# Substitutions in a minibinder against a Methylococcus GIN domain protein

The binder covers a patch of strands and adjoining loops on an auto-transporter adhesin head GIN domain-containing protein from Methylococcus sp. This surface mixes aromatic and aliphatic side chains with positively charged ones. All structures and outcomes below are computed by a structural model and have not been verified by measurement.

Target sequence: MGKMGYQQKFLVFLVMVLIAPSAWSNRCAGRGCNPPAFKDMVPAAGSAVSRGSDFSFTASPNTNPRSIRVMVKGHEVALEIEQRGPIRVRGKLPSDILGAYARVNITGSSSQSSCVGNGGWLLKIGD

Starting 69-residue binder: DSINDARMALAEVLDKMLRELRRERRMLRRRIRRAGGRSRRLRRELRDTIDDIRFVEALKAPVMAALNQ

Structure prediction before any mutation:
């Protein structure tokens, strides 16, 4: 009678799930941090766009502008950052994207701490 | 009210994206099988598509939680 019961396997699975979420939160660089947030994405999520198309977004005021990085399909995108009010960030999608969708992945650090924020959205690559 | 209407509209956009991404995943799996599993480019694109599905699922979860309040 060496078989583990369903309840024992289920309990081990639940414990692993609970532990994994705490490891996942390390991206925020600690408790009580106010991570950068990103909004006002243009074009809107799910919009059909061409390769090489412009995109833009707003970074929250607690973002260190020099820390902002954008990755699309493994390519780091060159950014134009305007700070005359809100922090507005502009870039271009790579011209050699493969696939039906491209995700714009945003990272940035707080100007007040080492706290890291993540954001992003998906654009449909049309033809 | 109008906030919940906006949440519903967003949920519909995310659902459409998931259907399209899942269709792309199926197509990539078929193409990889036809190539005998030998295309590293198709495998990379499949991995990207799976990651995009997970990304959209993670965006959808809080929208659905807010609608269920």
């Amino acid at each position: 009678m060496g078989k583990m019961g369903y309840q024992q396997k289920f309990l081990v699975f639940l414990v692993m799930v609970l532990i994994a979420p705490s490891a996942w939160s390390n991206r925020c660089a600690g408790r009580g941090c106010n991570p950068p947030a990103f909004k006002d994405m243009v074009p809107a999520a799910g919009s059909a766009v061409s390769r090489g198309s412009d995109f833009s977004f707003t970074a929250s005021p607690n973002t260190n502008p020099r820390s902002i990085r954008v990755m699309v399909k493994g390519h780091e995108v060159a950014l134009e950052i305007e700070q005359r009010g809100p922090i507005r960030v502009r870039g271009k999608l790579p011209s050699d994207i493969l696939g039906a969708y491209a995700r714009v992945n945003i990272t940035g650090s707080s100007s007040q701490s080492s706290c890291v924020g993540n954001g992003g959205w998906l654009l449909k690559i049309g033809d | 009210d109008s906030i919940n209407d906006a949440r519903m509209a967003l949920a519909e956009v995310l659902d459409k994206m998931l259907r399209e991404l899942r269709r792309e995943r199926r197509m990539l799996r078929r193409r990889i099988r036809r190539a005998g599993g030998r295309s590293r480019r198709l495998r990379r694109e499949l991995r990207d598509t799976i990651d995009d599905i997970r990304f959209v699922e993670a965006l959808k979860a809080p929208v659905m939680a807010a609608l269920n309040q």

The binder's first helix lays M17, E20 and L21 against target Y101. Its second helix pairs acidic residues with target K73 and R103, and rests F55 on target R103, W121 and L122. Each round applies substitutions to the best design so far and is compared with it.

## Round 1: E45P

Binder E45 forms a salt bridge with target K73. With E45P, the model predicts looser binding. P45 lies against target L98, while the salt bridge and binder R41's contact with L98 disappear. Proline lacks a backbone amide hydrogen and may distort the helix here.

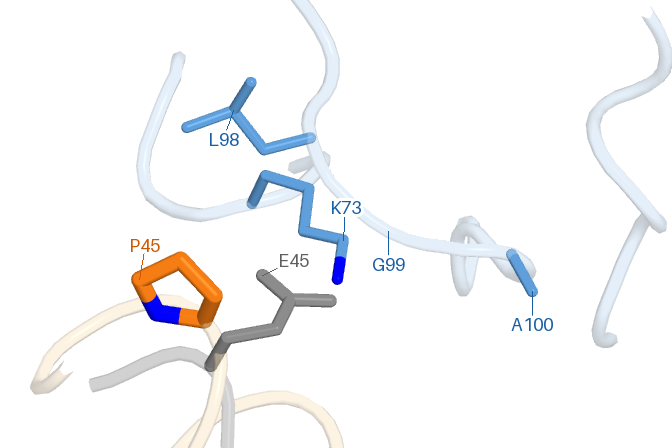
E45P near target K73, L98, G99 and A100, with the old side chain gray, the new one orange and target residues blue. In every panel, a dashed line is a polar contact in that particular model; some don't hold up in repeat predictions, and the text doesn't count them.

## Round 2: K16Q/E45M/A58R

Of these binder residues, only E45 has a steady partner, target K73. All told, the variant is predicted to bind more weakly. M45 trades the salt bridge for contact with target L98, and Q16 and R58 engage nothing. The trade may be unfavorable here, but its effect is not isolated.

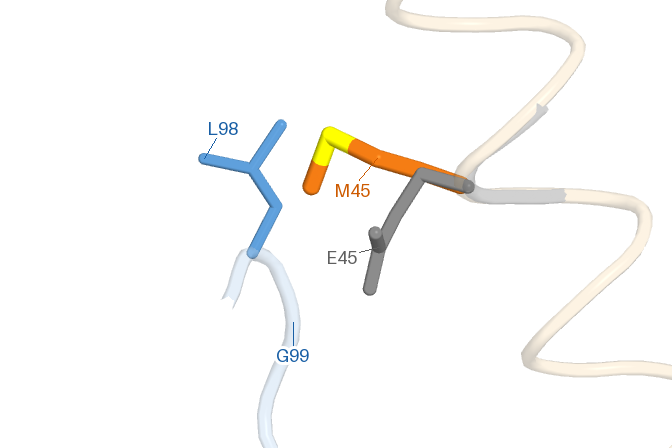
E45M near target L98 and G99, with the old binder laid onto the new pose.

## Round 3: D48E/F55Y/V56K

Binder D48 pairs with target K73, F55 rests on target R103, W121 and L122, and V56 grazes L122. The substitutions leave predicted binding about as it is, and they are not kept. The pose is different, however: Y55 meets target M4, Q8 and V12, K56 brushes target Q8 and L11, and E48 has no steady partner. The result therefore says little about their fit at the original site.

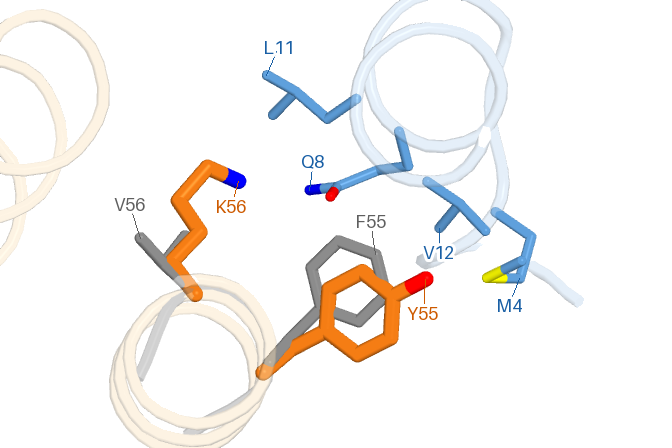
F55Y/V56K near target M4, Q8, L11 and V12, with the old binder laid onto the new pose.

## Round 4: E24W/E45W/F55H

Binder E24 lightly touches target A100, E45 pairs with target K73, and F55 covers target R103, W121 and L122. The computed verdict is a severely impaired binder. The model cannot place it reliably. Two bulky tryptophans and a more polar ring at 55 could each contribute.

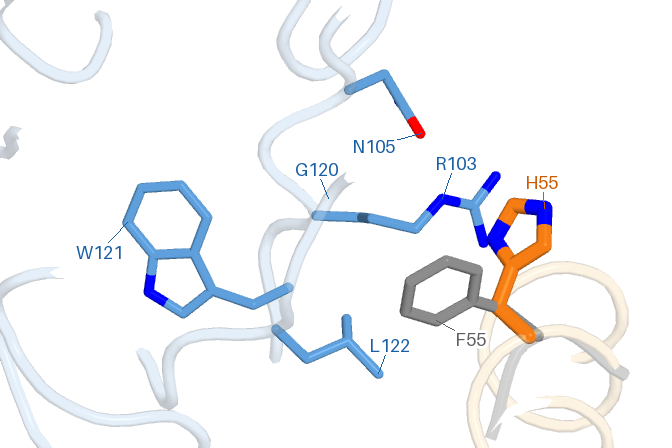
F55H near target R103, W121 and L122, with the variant laid onto the earlier design's pose.

## Round 5: E20M/R41I/E45Q

Binder E20 hydrogen-bonds to target Y101 and pairs with target K124, R41 leans on target L98, and E45 pairs with target K73. The modelled interface after substitution is far less stable. No dependable pose emerges, possibly because two acids facing target lysines are removed together.

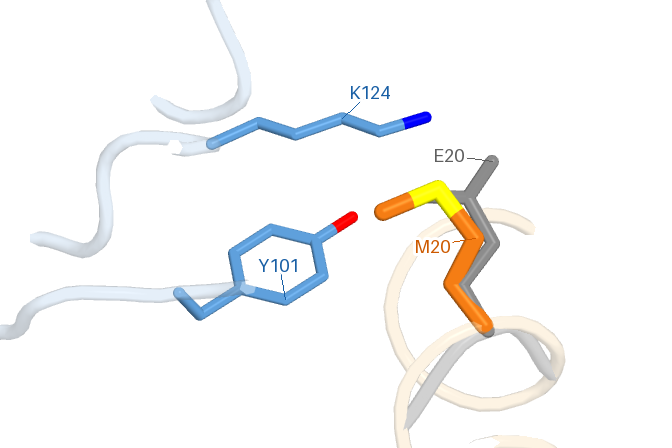
E20M near target Y101 and K124, with the variant laid onto the earlier design's pose.

## Round 6: D52E

Binder D52 forms a salt bridge with target R103 and sits against target L122. It seems from the prediction that D52E binds far less strongly than the best design so far. Its placement becomes uncertain. Since the charge is unchanged, the extra methylene probably fits poorly or carries the carboxylate out of position.

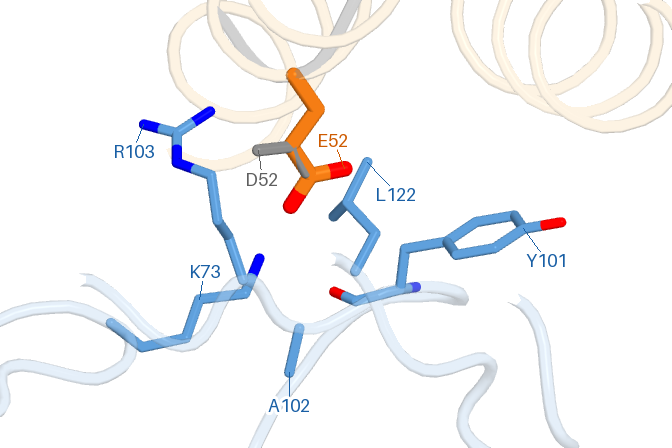
D52E near target K73, Y101, R103 and L122, with the variant laid onto the earlier design's pose.

## Round 7: L14Y

Binder L14, in the first helix, has no steady contact with the target. Introducing L14Y gives tighter predicted binding, and the substitution is carried forward. Y14 has no steady partner either, so the contacts do not explain the gain.

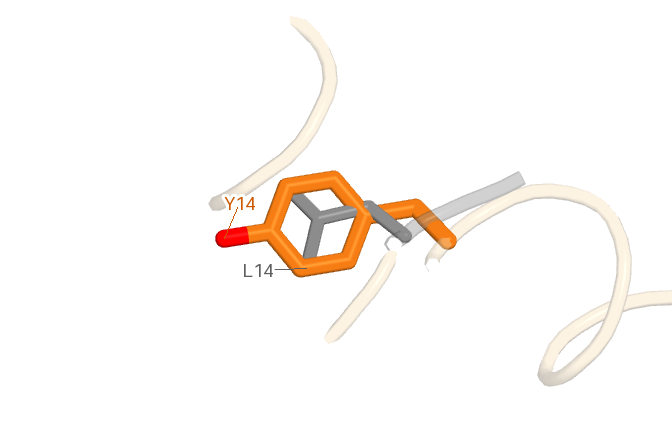
L14Y, with no target residue close enough to be drawn.

## Round 8: K16N/E20R/R41M

Binder K16 sits near the like charge of target K124, E20 engages target Y101 and K124, and R41 touches target L98. Overall, the variant is expected to bind much more weakly. It has no reliable pose. Placing arginine opposite K124 plausibly turns attraction into repulsion, although the other substitutions may contribute.

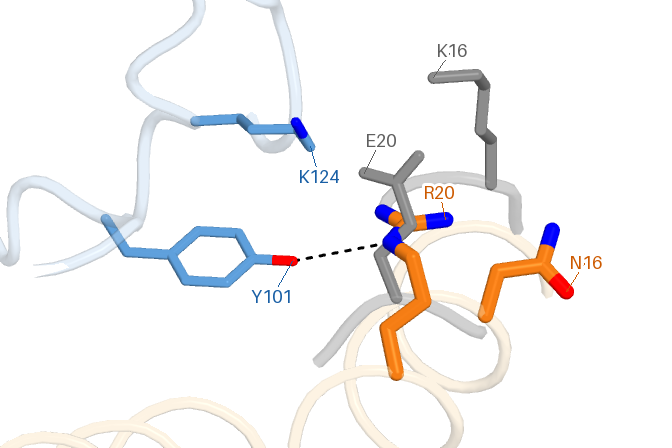
E20R/K16N near target Y101 and K124.

## Round 9: E45M

In the design carrying Y14, binder E45 lies against target L98. The predicted effect of E45M is to weaken binding greatly. The pose shifts and M45 only grazes target G99. Binder D52 gains a salt bridge with target K73 and V56 settles on target L122, but these apparently do not compensate in this background.

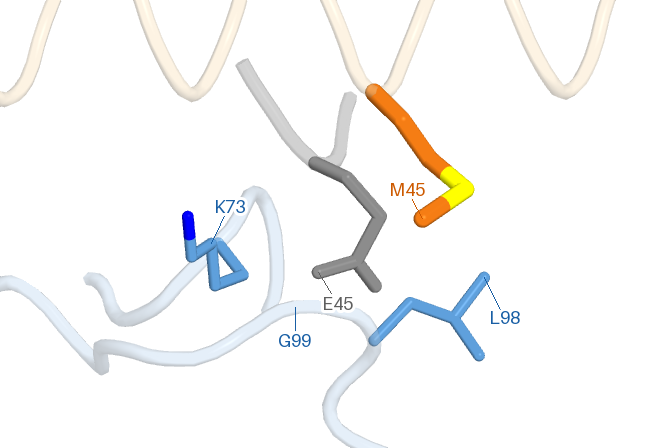
E45M near target K73, L98 and G99.

## Round 10: E24R

Binder E24 rests on target A100 and hydrogen-bonds to its backbone. The model's verdict on E24R is a much poorer binder. R24 finds no steady partner, and the shifted pose separates binder R41 from target L98 and D52 from target L122, despite new contacts with target K73 and N105. Glutamate probably anchors this loop by accepting a hydrogen bond, which arginine's side chain cannot do.

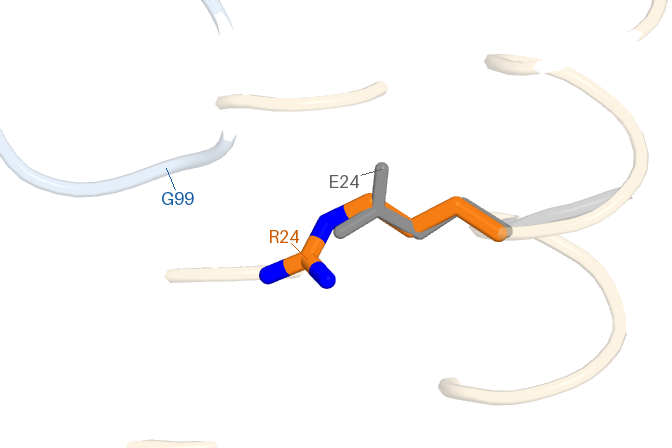
E24R near target G99, with the old binder laid onto the new pose.

## Round 11: E45Q/D51Q/F55E

Binder E45 touches target L98, D51 makes a backbone hydrogen bond with target R103, and F55 covers target R103, G120, W121 and L122. The resulting interface is predicted to be far less stable. The model finds no convincing pose. Replacing a broadly packed ring with a charge is a plausible cause, though not an isolated one.

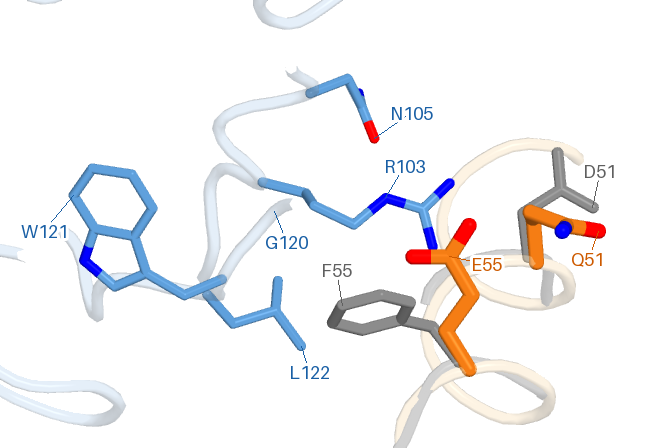
F55E/D51Q near target R103, W121 and L122, with the variant laid onto the earlier design's pose.

## Round 12: R41F

Binder R41 leans on target L98. The R41F variant appears in the model to bind less strongly than the best design so far. F41 touches the same leucine, so the contacts leave the loss unexplained.

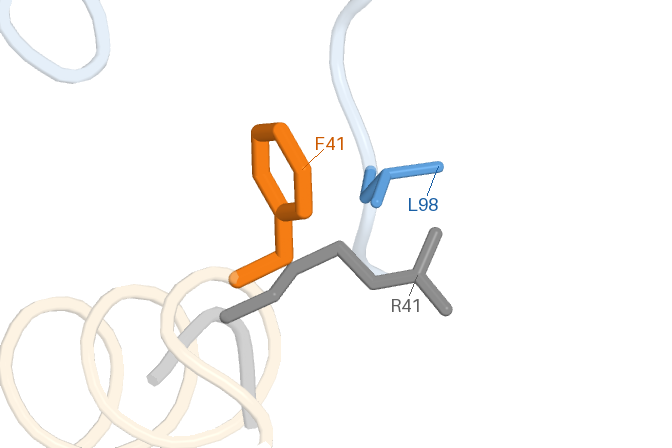
R41F beside target L98.

## Round 13: V56A

Binder V56 makes only slight contact with target L122. With V56A, predicted binding tightens, and the substitution joins L14Y. A56 still grazes L122, but the pose shifts. Binder D48 gains a salt bridge and a backbone hydrogen bond with target R103, D52 pairs with target K73, and K16 leaves the like charge of target K124. Binder R41 and D52 lose contact with target L98 and L122, respectively. The smaller side chain may let the helix settle into better charge pairing.

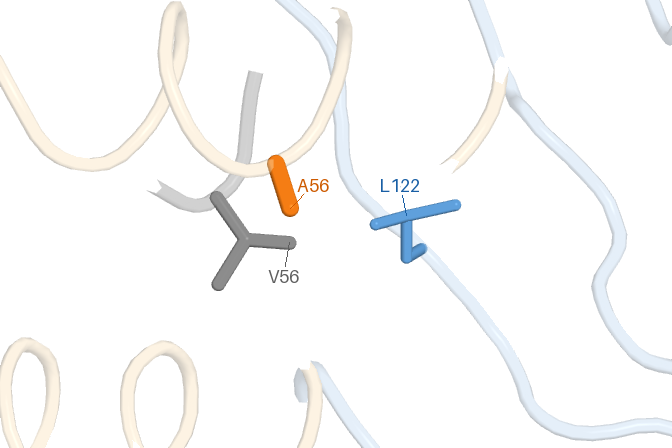
V56A beside target L122.

## Round 14: D48P/D51S/F55Y

Binder D48 pairs with target K73 and R103, D51 brushes R103, and F55 spans target R103, V104, N105, W121 and L122. Taken together, the substitutions give much weaker predicted binding. In a shifted pose, S51 hydrogen-bonds to R103 and Y55 to the backbone of target G120, but P48 merely touches K73. Binder M17 and L59 also lose some packing. The lost salt bridges and a mid-helix proline may outweigh the new hydrogen bonds.

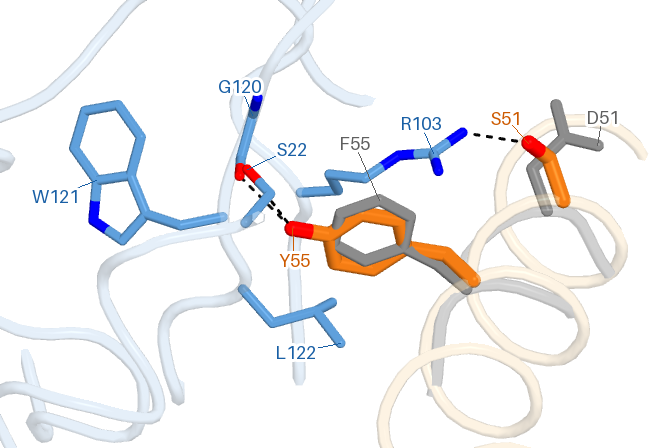
F55Y/D51S near target R103, G120, W121 and L122, with the old binder laid onto the new pose.

## Round 15: D52F

Binder D52 now pairs with target K73 and R103 and touches target Y101. What D52F does to computed binding is weaken it sharply. No trustworthy pose remains. Together with D52E, this suggests that the position needs a short acidic side chain.

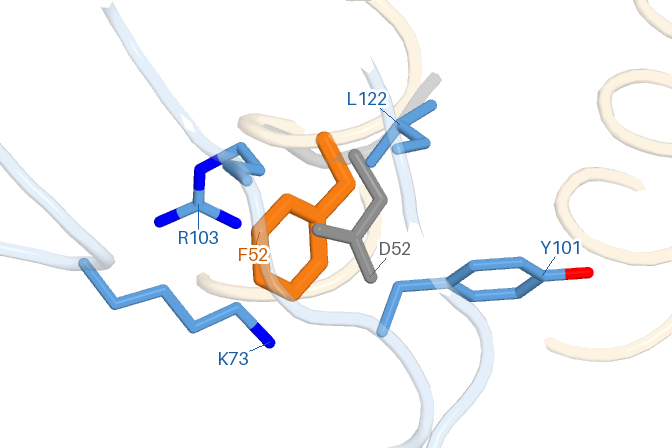
D52F near target K73, Y101, R103 and L122, with the variant laid onto the earlier design's pose.

## Round 16: L10Y/Y14G/F55Y

Binder L10 grazes target A45, Y14 now rests on it, and F55 covers the strands around target W121. The predicted verdict is a strongly impaired binder. Neither Y10 nor G14 holds a contact. Y55 hydrogen-bonds to the backbone of target G120 and W121, but the shifted pose breaks the binder D48 links to target R103 and the D52 bridge to target K73. Glycine may also destabilize the first helix.

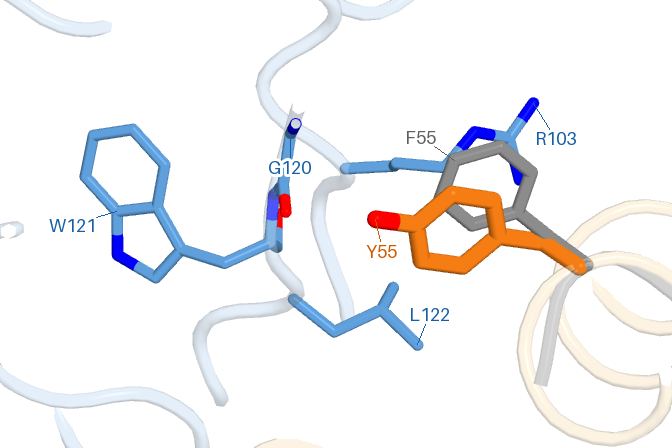
F55Y near target R103, G120, W121 and L122, with the old binder laid onto the new pose.

## Round 17: S2P/E45M/L59K

Binder S2 and E45 have no steady partners in this design, while L59 lies on target G120, W121 and L122. The modelled interface after substitution is more stable, and all three changes are kept. P2 remains unengaged, M45 meets target L98, and K59 only brushes G120. Binder E24 regains its hydrogen bond to target A100 and R41 returns to L98. Against this, binder D48 releases target R103, F55 leaves target V104, and K16 again nears target K124. Methionine may suit position 45 now that it displaces no contact, but no single substitution can be credited.

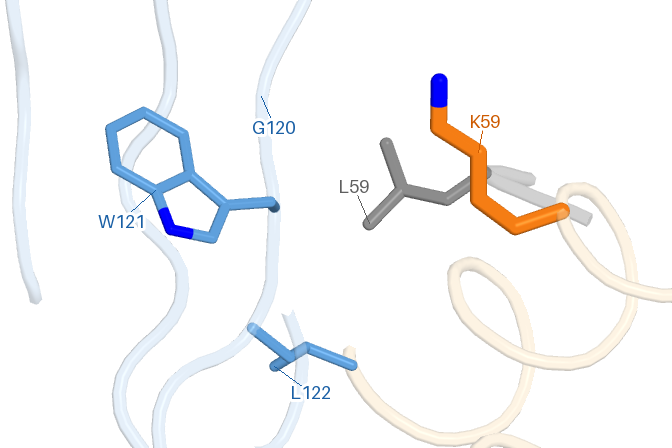
L59K near target G120, W121 and L122.

## Round 18: D48E/D52E/A56L

Binder D48 pairs with target K73, D52 engages target R103 and L122, and A56 grazes L122. The variant is predicted to bind far less strongly than the best design so far. Both glutamates pair with K73, and the D52 bridge to R103 is gone. E52 touches target Y101 and L122, and L56 also presses on L122, while binder M17 loses that leucine and meets target G46. The longer side chains probably crowd the site, consistent with D52E and V56A tested singly.

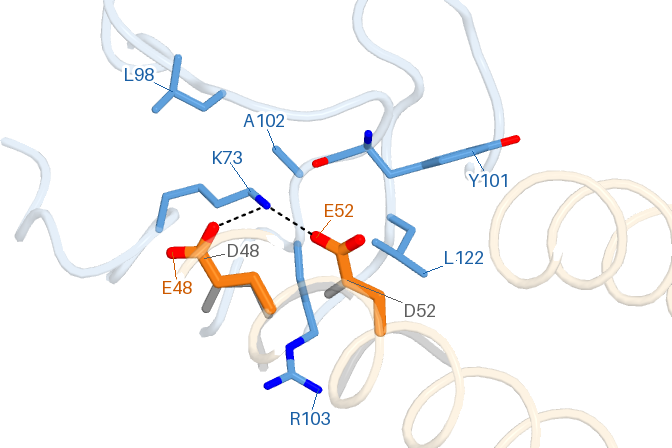
D52E/D48E near target K73, Y101, R103 and L122.

## The best design and what the target favors

The best design is that of round 17, carrying S2P/L14Y/E45M/V56A/L59K. Its interface is modelled confidently, and its predicted binding is far better than that of the start.

Final sequence: DPINDARMALAEVYDKMLRELRRERRMLRRRIRRAGGRSRRLRRMLRDTIDDIRFAEAKKAPVMAALNQ

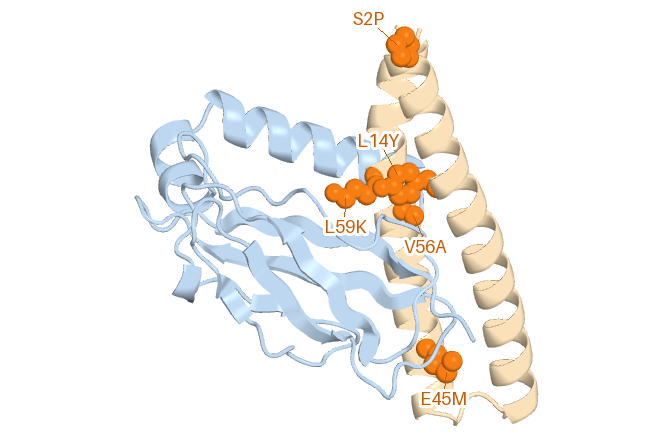
The final complex, with the target pale blue, the binder pale orange and side chains that differ from the start as orange spheres.

The predictions favor nonpolar packing flanked by acidic side chains. Binder M17 and L21 cover target Y101, and F55 covers target R103, G120, W121 and L122. Every replacement of F55 came with other substitutions, and none of those variants improved predicted binding.

Among the acids, the clearest preferences are for a short aspartate at binder position 52, facing target R103, and a glutamate at 24, reaching the backbone of target A100. Binder E20 and D48 complement target K124 and K73, although neither was tested alone. Alanine is favored over valine at 56, and tyrosine over leucine at 14 for reasons that remain unclear. Beside target L98, arginine is preferred to phenylalanine at binder position 41, while methionine at 45 is unfavorable alone in an earlier design and is retained only alongside other changes.

The predictions argue against reversing the interface acids' charges, enlarging position 52 and placing proline within the second helix. They also caution against counting on new contacts that come with the loss of established ones.